Designing a nanobody against a helix-turn-helix transcriptional regulator

The starting design is a 126-residue nanobody that rests its third hypervariable loop, CDR3, against a helix-turn-helix transcriptional regulator from Alphaproteobacteria. All structures and outcomes here are computed predictions, untested by experiment.

Target sequence: MSLDTEGVTITAGQMKAARALLGMSGEGLAKLSGVSLVTIRRAESARGLAGMMRANADAIRRALNAAGIGFIPENGGGAGVRLRKPGEQH

Starting design: QVQLVESGGGLVQAGDSLRLSCAASGRTSDIYMMAWFRQAPGKEREFVAAIRWSGGSTYYADSVRGRFTISKDNAKNTVNLRMNSLKSEDTAIYYCAASDIGFRGPGGIRRLYFYWGQGTQVTVSS

Co-folded model of the target and the binder:
Amino acid sequence: MSLDTEGVTITAGQMKAARALLGMSGEGLAKLSGVSLVTIRRAESARGLAGMMRANADAIRRALNAAGIGFIPENGGGAGVRLRKPGEQH
Amino acid sequence: QVQLVESGGGLVQAGDSLRLSCAASGRTSDIYMMAWFRQAPGKEREFVAAIRWSGGSTYYADSVRGRFTISKDNAKNTVNLRMNSLKSEDTAIYYCAASDIGFRGPGGIRRLYFYWGQGTQVTVSS
């Protein structure tokens, strides 16, 4: 059994913000990431990502990144997220 | 759960137009987005165009913007691709795809599409 510690680059705040930007449900993220809905709901609860396996955190990050999310690391300011602009036009 | 069937492919001359159609069946009420992707020999499948099932917002790859038009008919559960000013580099198998995940982001991300048709060949000769 291993615990996710080093290399986790997504915070609970980033995860919640990313889903909101995408308008994506927890069920949608579960389908896209392969991580159970229960695990996703726990990660977004008051407990945050504490105790989450690295593999699950990585899968969630990869799924959100694949859906168009750019992650902004905590670098003296707060960690954040943005929608990447791959040339989408109205 | 959702089945997709493309039609309308064929052999055309450069400069011609062609219209592809994709019919969806099954659990079509779950569709949020439909798209066309294409795959030329030896290349990865690439995004062409997408349309949001509700509201009808459209998205296009830069290589086809201004030449291709995606449209839908919700009553018939179909999506269409009108391809004008065809070039030899448009030669590919064209695939219809559907997503049942709600999202607001760009429509051109292949991983968001879980249902795929068999493809229809478009060949553009000079």
């Amino acid at each position: 059994m291993s615990l996710d510690t080093e290399g986790v680059t997504i915070t609970a705040g980033q995860m919640k913000a990313a889903r909101a930007l995408l308008g994506m449900s927890g069920e949608g993220l579960a389908k896209l990431s392969g991580v159970s809905l229960v695990t996703i709901r726990r990660a977004e609860s008051a407990r945050g990502l504490a105790g989450m396996m690295r593999a699950n955190a990585d899968a969630i990050r990869r799924a959100l990144n694949a859906a168009g999310i750019g992650f902004i690391p905590e670098n003296g300011g707060g960690a954040g997220v943005r929608l990447r602009k791959p040339g989408e036009q109205h | 759960q959702v089945q997709l069937v493309e039609s309308g492919g064929g052999l055309v001359q450069a400069g011609d137009s062609l219209r592809l159609s994709c019919a969806a069946s099954g659990r079509t009420s779950d569709i949020y987005m439909m798209a066309w992707f294409r795959q030329a020999p030896g290349k990865e499948r690439e995004f062409v165009a997408a349309i949001r099932w509700s509201g009808g917002s459209t998205y296009y790859a830069d290589s086809v913007r201004g030449r291709f038009t995606i449209s839908k008919d919700n009553a018939k559960n179909t999506v269409n691709l009108r391809m004008n000013s065809l070039k030899s580099e448009d030669t590919a198998i064209y695939y219809c795809a559907a997503s049942d995940i709600g999202f607001r982001g760009p429509g051109g991300i292949r991983r968001l599409y879980f249902y795929w048709g068999q493809g229809t060949q478009v060949t553009v000769s000079s």

Numbering runs sequentially along each chain, without an antibody scheme. Residues belong to the binder unless marked as the target's.

Ile101, Leu112 and Phe114 gather around target Leu32, on a helix, while Asp100 forms a salt bridge with neighbouring target Lys31. Arg104 hydrogen-bonds to the backbone of target Ala20, Leu21 and Leu22, and Arg111 to that of target Leu32. Ile109 lies against target Ala66 and Ala67, and Pro106 against target Pro86. Each step mutates the best design so far, called the parent, and is compared with it.

1. The Arg104→Met/Ile109→Val/Arg111→Phe mutations severely compromise predicted affinity for the target. Both arginines donate hydrogen bonds to the target backbone in the parent, which methionine and phenylalanine side chains cannot do, and valine offers less surface to target Ala66 and Ala67. The variant has no reliable pose, so these explanations are inferences.

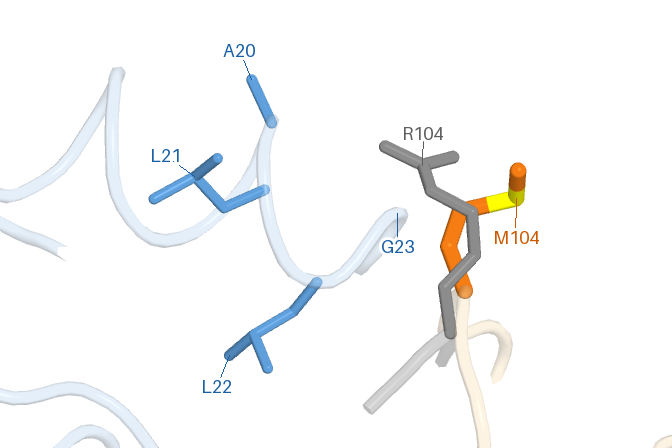
Arg104→Met beside target Ala20 to Gly23, with the old side chain in gray, the new in orange and target residues in blue. Only one of the repeated predictions is pictured each time, with dashes for its possible hydrogen bonds; some don't hold up in repeat predictions, and the text doesn't count them.

2. Think of Arg104→Ser/Arg111→Val as a large downgrade to predicted binding. The same two arginines give way to short, uncharged residues, and the binder cannot be placed with confidence. Lost reach to the target backbone is a plausible cause, but either mutation could be responsible.

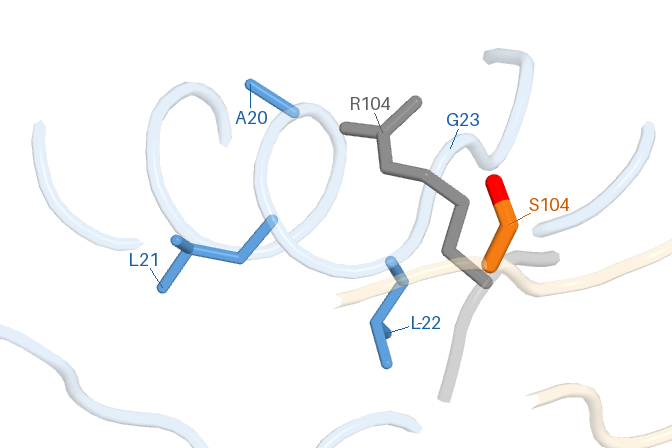
Arg104→Ser with target Ala20, Leu21, Leu22 and Gly23.

3. The effect of Thr58→Glu/Asp100→Tyr/Phe114→Pro on modelled binding is strongly negative. Thr58, in CDR2, has no stable contact to lose. Tyrosine cannot keep the salt bridge to target Lys31, and proline removes a ring from target Lys31 and Leu32 while possibly bending the loop. The new arrangement is uncertain.

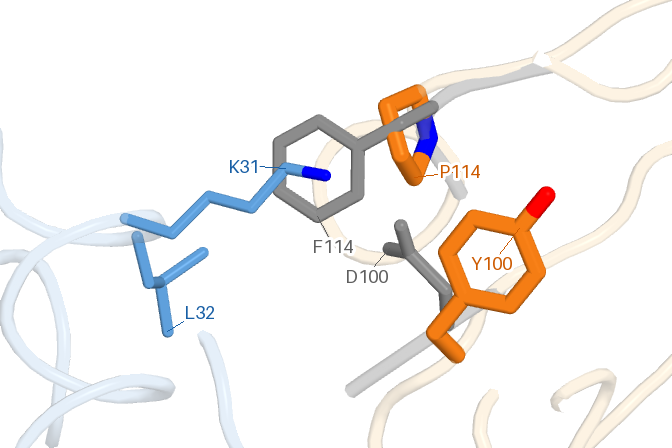
Phe114→Pro and Asp100→Tyr, laid onto the parent's pose, near target Lys31 and Leu32.

4. The Tyr59→Arg/Ile101→Glu/Pro106→Phe/Tyr115→Glu mutations compromise predicted affinity. In the parent, Ile101 nestles among target Met24, Gly28, Lys31 and Leu32, where burying a carboxylate would probably be costly. Pro106 also meets the target, whereas the two tyrosines make little or no contact. No dependable pose emerges to separate these effects.

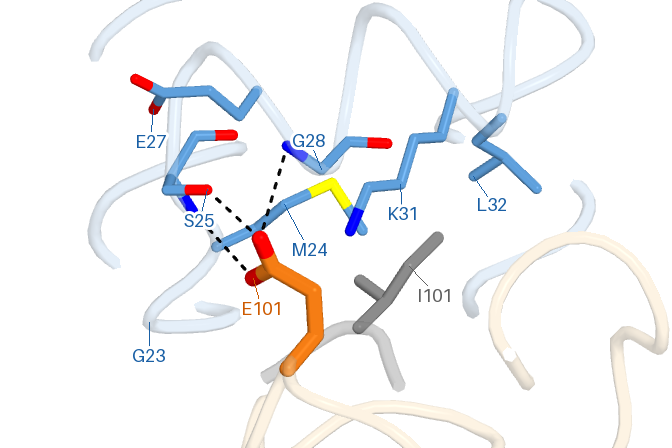
Ile101→Glu among target residues including Met24, Glu27, Gly28, Lys31 and Leu32.

5. Think of Asp100→Asn/Gly105→Gln/Phe114→Ile/Tyr115→Gly as a major downgrade to expected binding. The charge facing target Lys31 and the ring against target Leu32 both go, and the binding mode becomes unclear. Gly105 has no steady contact in the parent, but removing one glycine and adding another may change the shapes the loop can adopt.

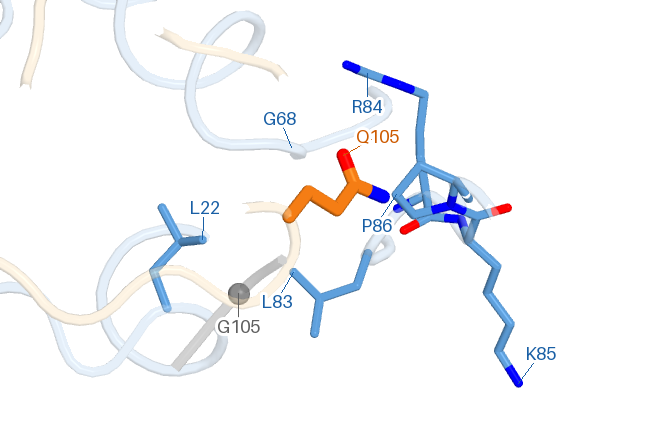
Gly105→Gln, laid onto the parent's pose, with target Leu22, Gly68 and Leu83 to Pro86.

6. The effect of Asp100→Trp/Gly105→Leu/Tyr115→Asp on predicted binding is sharply negative. Tryptophan gives up the salt bridge to target Lys31, which Tyr115 only grazes. Gly105 again acquires a side chain, perhaps where there is little room, though the variant is too poorly placed to confirm this.

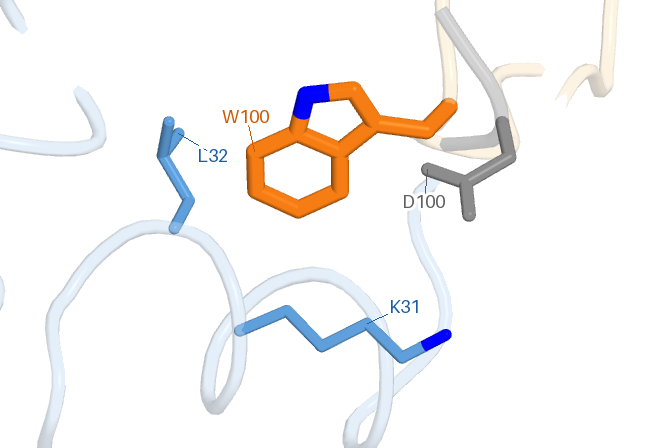
Asp100→Trp beside target Lys31 and Leu32.

7. The Gly102→Asp/Arg104→Asp/Arg111→Val/Phe114→Leu mutations greatly compromise computed affinity. Gly102 and Arg104 sit by the helix end around target Leu22 in the parent. Such ends expose carbonyl oxygens, which suit hydrogen-bond donors and may repel aspartates. The side chains at 111 and 114 that reach target Leu32 also shrink, and no convincing pose remains.

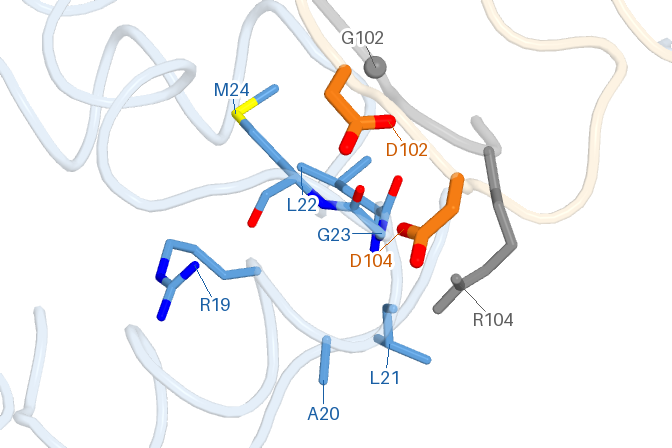
Arg104→Asp and Gly102→Asp, laid onto the parent's pose, along target Arg19 to Met24.

8. Think of Tyr59→Arg/Ile101→Ala/Leu112→Ile/Phe114→Ile as a steep downgrade to modelled binding. The hydrophobic side chains around target Leu32 are all trimmed or reshaped at once. They remain nonpolar, which suggests that size and shape matter here, although their new contacts cannot be assigned.

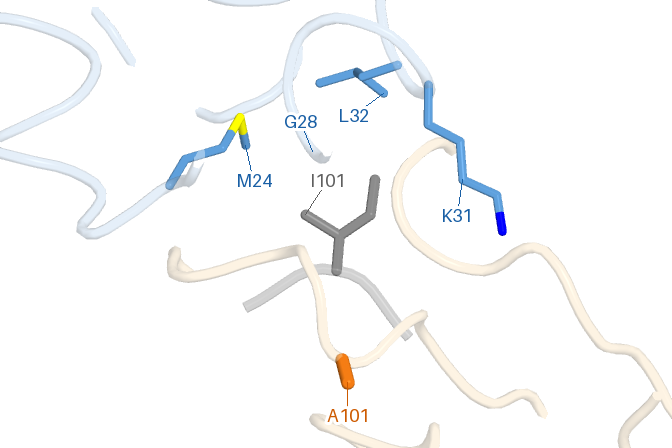
Ile101→Ala, laid onto the parent's pose, with target Met24, Gly28, Lys31 and Leu32.

9. The effect of Phe103→Trp/Ile109→Trp/Tyr115→Phe on predicted binding is strongly positive. Trp109 keeps isoleucine's contacts with target Ala66 and Ala67 and extends to target Gly68, Arg84, Lys85 and Pro86. A broad indole ring suits small residues and the aliphatic parts of long ones, so it is the likeliest source of the gain, though it is not tested alone. Trp103 only brushes the target, as phenylalanine does, and Phe115 makes no lasting contact. Ile101 and Arg104 give up some contact with target Met24, Leu21 and Leu22. This variant becomes the parent.

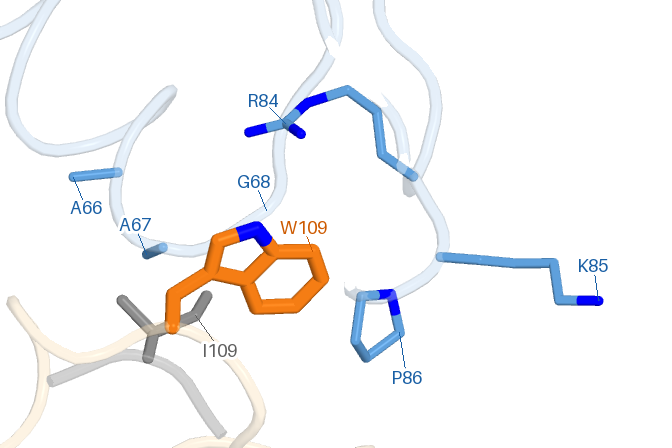
Ile109→Trp with target Ala66 to Gly68 and Arg84 to Pro86.

10. The Ile101→Phe/Leu112→Ile/Phe114→Ile mutations badly compromise expected affinity. In this parent, Ile101 lies on target Gly28 and Lys31, Leu112 on target Ala67, and Phe114 on target Lys31 and Leu32. A ring at 101 may crowd the helix, and the altered branching at 112 and 114 may fit poorly, but there is no trustworthy pose to check.

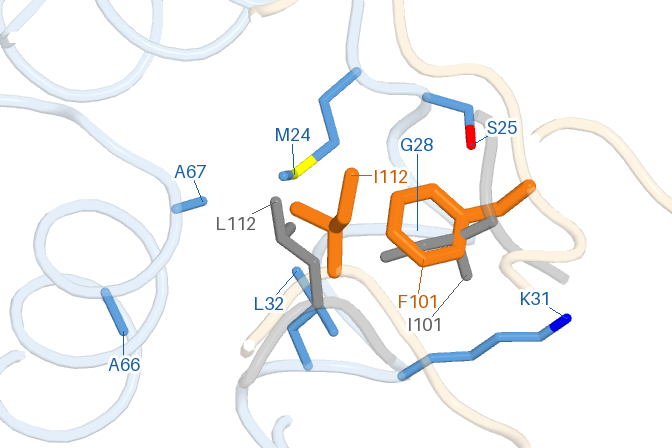
Ile101→Phe and Leu112→Ile near target Met24, Gly28, Lys31, Leu32, Ala66 and Ala67.

11. Think of Pro106→Leu/Gly108→Pro/Arg111→Gln/Phe114→Pro as a large downgrade to computed binding. The parent's Pro106 and Gly108 lie by target Pro86, Arg111 by target Ala66, and Phe114 by target Leu32. Removing one proline and adding two probably reshapes the loop that presents these contacts, and the variant finds no settled position.

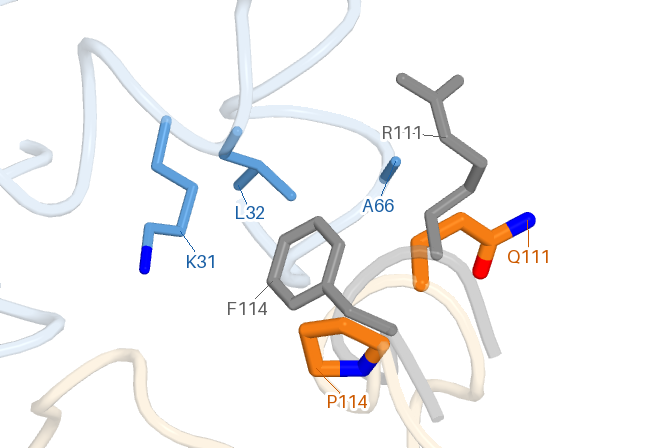
Arg111→Gln and Phe114→Pro with target Lys31, Leu32 and Ala66.

12. The effect of Ile101→Val/Phe114→Leu on predicted binding is negative. Val101 keeps target Gly28 and Lys31 and adds target Met24 and Leu32, while Leu114 touches the same residues as phenylalanine. The contacts do not explain the loss, though smaller side chains may fill the space less snugly.

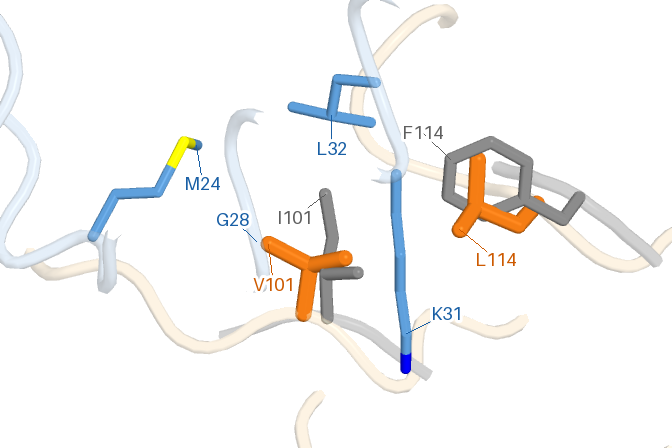
Ile101→Val and Phe114→Leu with target Met24, Gly28, Lys31 and Leu32.

13. The Ile101→Val/Pro106→Asp/Phe114→Tyr mutations severely compromise modelled affinity. Valine again shortens the side chain on target Gly28, tyrosine adds a hydroxyl near target Lys31, and aspartate puts a charge where proline meets target Pro86. The pose is now unreliable, and the larger loss than in step 12 suggests a cost at 106, 114 or both.

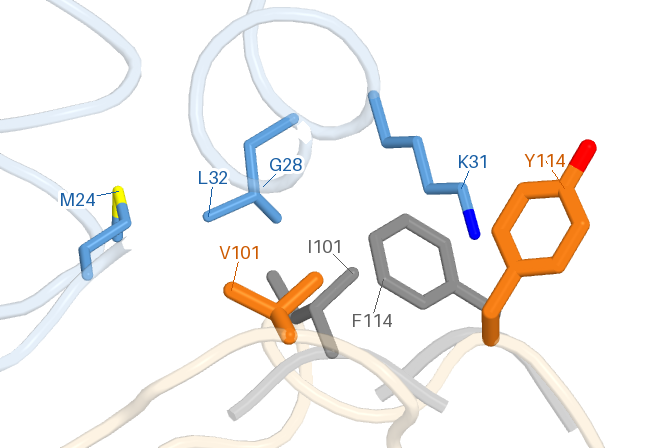
Ile101→Val and Phe114→Tyr with target Met24, Gly28, Lys31 and Leu32.

14. Think of Gly102→Asn/Arg104→Ser as an upgrade to predicted binding. Ser104 loses arginine's hydrogen bond to target Ala20, but keeps the backbone pairing with target Leu22 and adds a side-chain bond to that residue's backbone. A short hydroxyl seems well suited to this close approach. Asn102, like glycine, only skims the target. Serine at 104 also appears in step 2, so the loss there may reflect Arg111→Val, although the parents differ. Both mutations are carried forward.

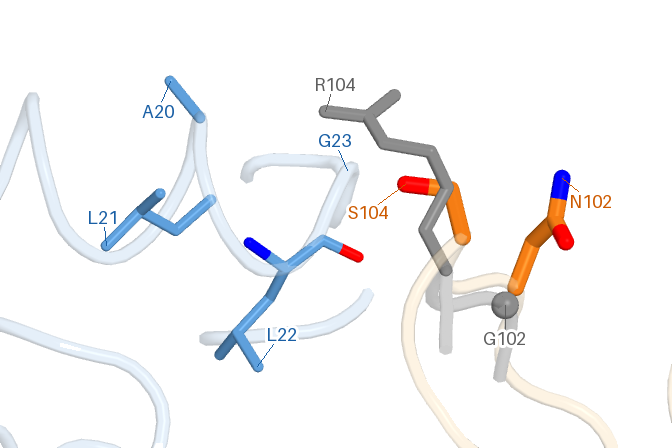
Arg104→Ser and Gly102→Asn beside target Ala20 to Gly23.

15. The effect of Asp100→His/Gly107→Pro/Arg110→Glu/Phe114→Asn on computed binding is positive. His100 trades the salt bridge for a hydrogen bond from its own backbone to target Lys31. Asn114 gives up phenylalanine's packing, and positions 107 and 110 have no steady contact before or after. Elsewhere, Ser104 swaps its side-chain bond for backbone pairing with target Gly23, Pro106 reaches target Leu83, and Arg111 reaches target Ala63. The loop may be settling differently, perhaps stiffened by Pro107, but no single mutation can be credited. This variant becomes the parent.

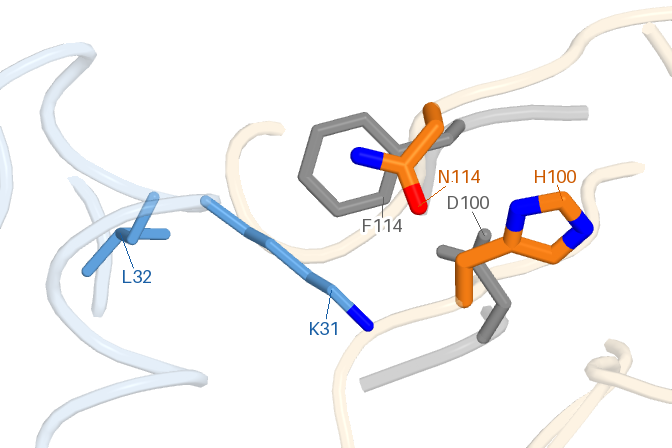
Asp100→His and Phe114→Asn beside target Lys31 and Leu32.

16. The Asn102→Lys/Trp109→Asp/Arg111→Gln/Phe115→Tyr mutations greatly compromise predicted affinity. Asn102 and Phe115 have little contact to lose. The likelier causes are a small acid replacing the indole over target Ala67, Gly68 and Arg84 to Pro86, and removal of the arginine that spans target Leu32, Ala63 and Ala66. The variant's own placement is uncertain.

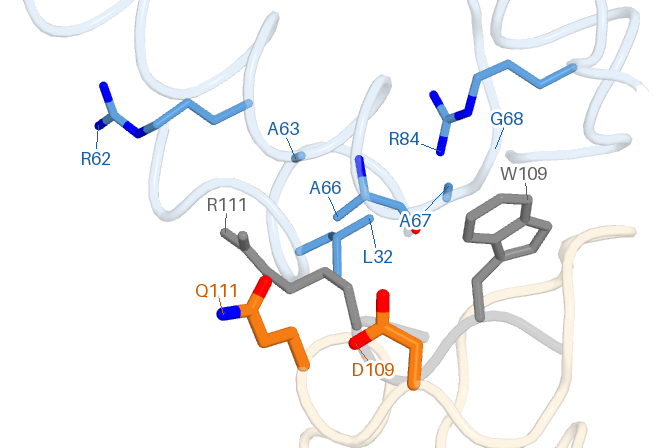
Trp109→Asp and Arg111→Gln near target Leu32, Ala63, Ala66, Ala67, Gly68 and Arg84.

The best design overall comes from step 15 and is predicted to bind far better than the start, with a confidently modelled interface. It carries Asp100→His/Gly102→Asn/Phe103→Trp/Arg104→Ser/Gly107→Pro/Ile109→Trp/Arg110→Glu/Phe114→Asn/Tyr115→Phe, all in CDR3.

Final design: QVQLVESGGGLVQAGDSLRLSCAASGRTSDIYMMAWFRQAPGKEREFVAAIRWSGGSTYYADSVRGRFTISKDNAKNTVNLRMNSLKSEDTAIYYCAASHINWSGPPGWERLYNFWGQGTQVTVSS

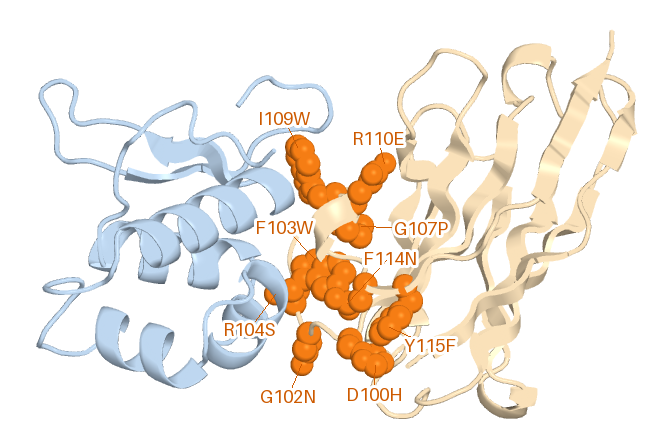
The final complex, with the target in pale blue, the binder in pale orange and side chains that differ from the start as orange spheres.

What does this target want from a binder? The predictions favor a CDR3 that combines nonpolar packing with hydrogen bonds to the target backbone. At 109 they favor a large aromatic, tryptophan, spanning target Ala67, Gly68 and Arg84 to Pro86. At 101 they favor isoleucine against target Gly28, Lys31 and Leu32, and at 111 an arginine that bonds to the backbone of target Leu32 while lying along target Ala63 and Ala66. Small residues, Ser104 and Gly105, pair with the backbone around target Leu22. Trp103, Pro106 and Leu112 add packing against target Met24, Leu83 and Ala67, respectively.

Every step changes several residues, so rules for single positions remain tentative. Still, every variant that replaces Ile101, Gly105, Pro106, Arg111 or Leu112 is predicted to bind worse, as are those with an acid at 101, 104, 106 or 109 or a proline at 114, so these changes are best avoided. The salt bridge at 100 and the ring at 114 appear dispensable, at least in the final loop.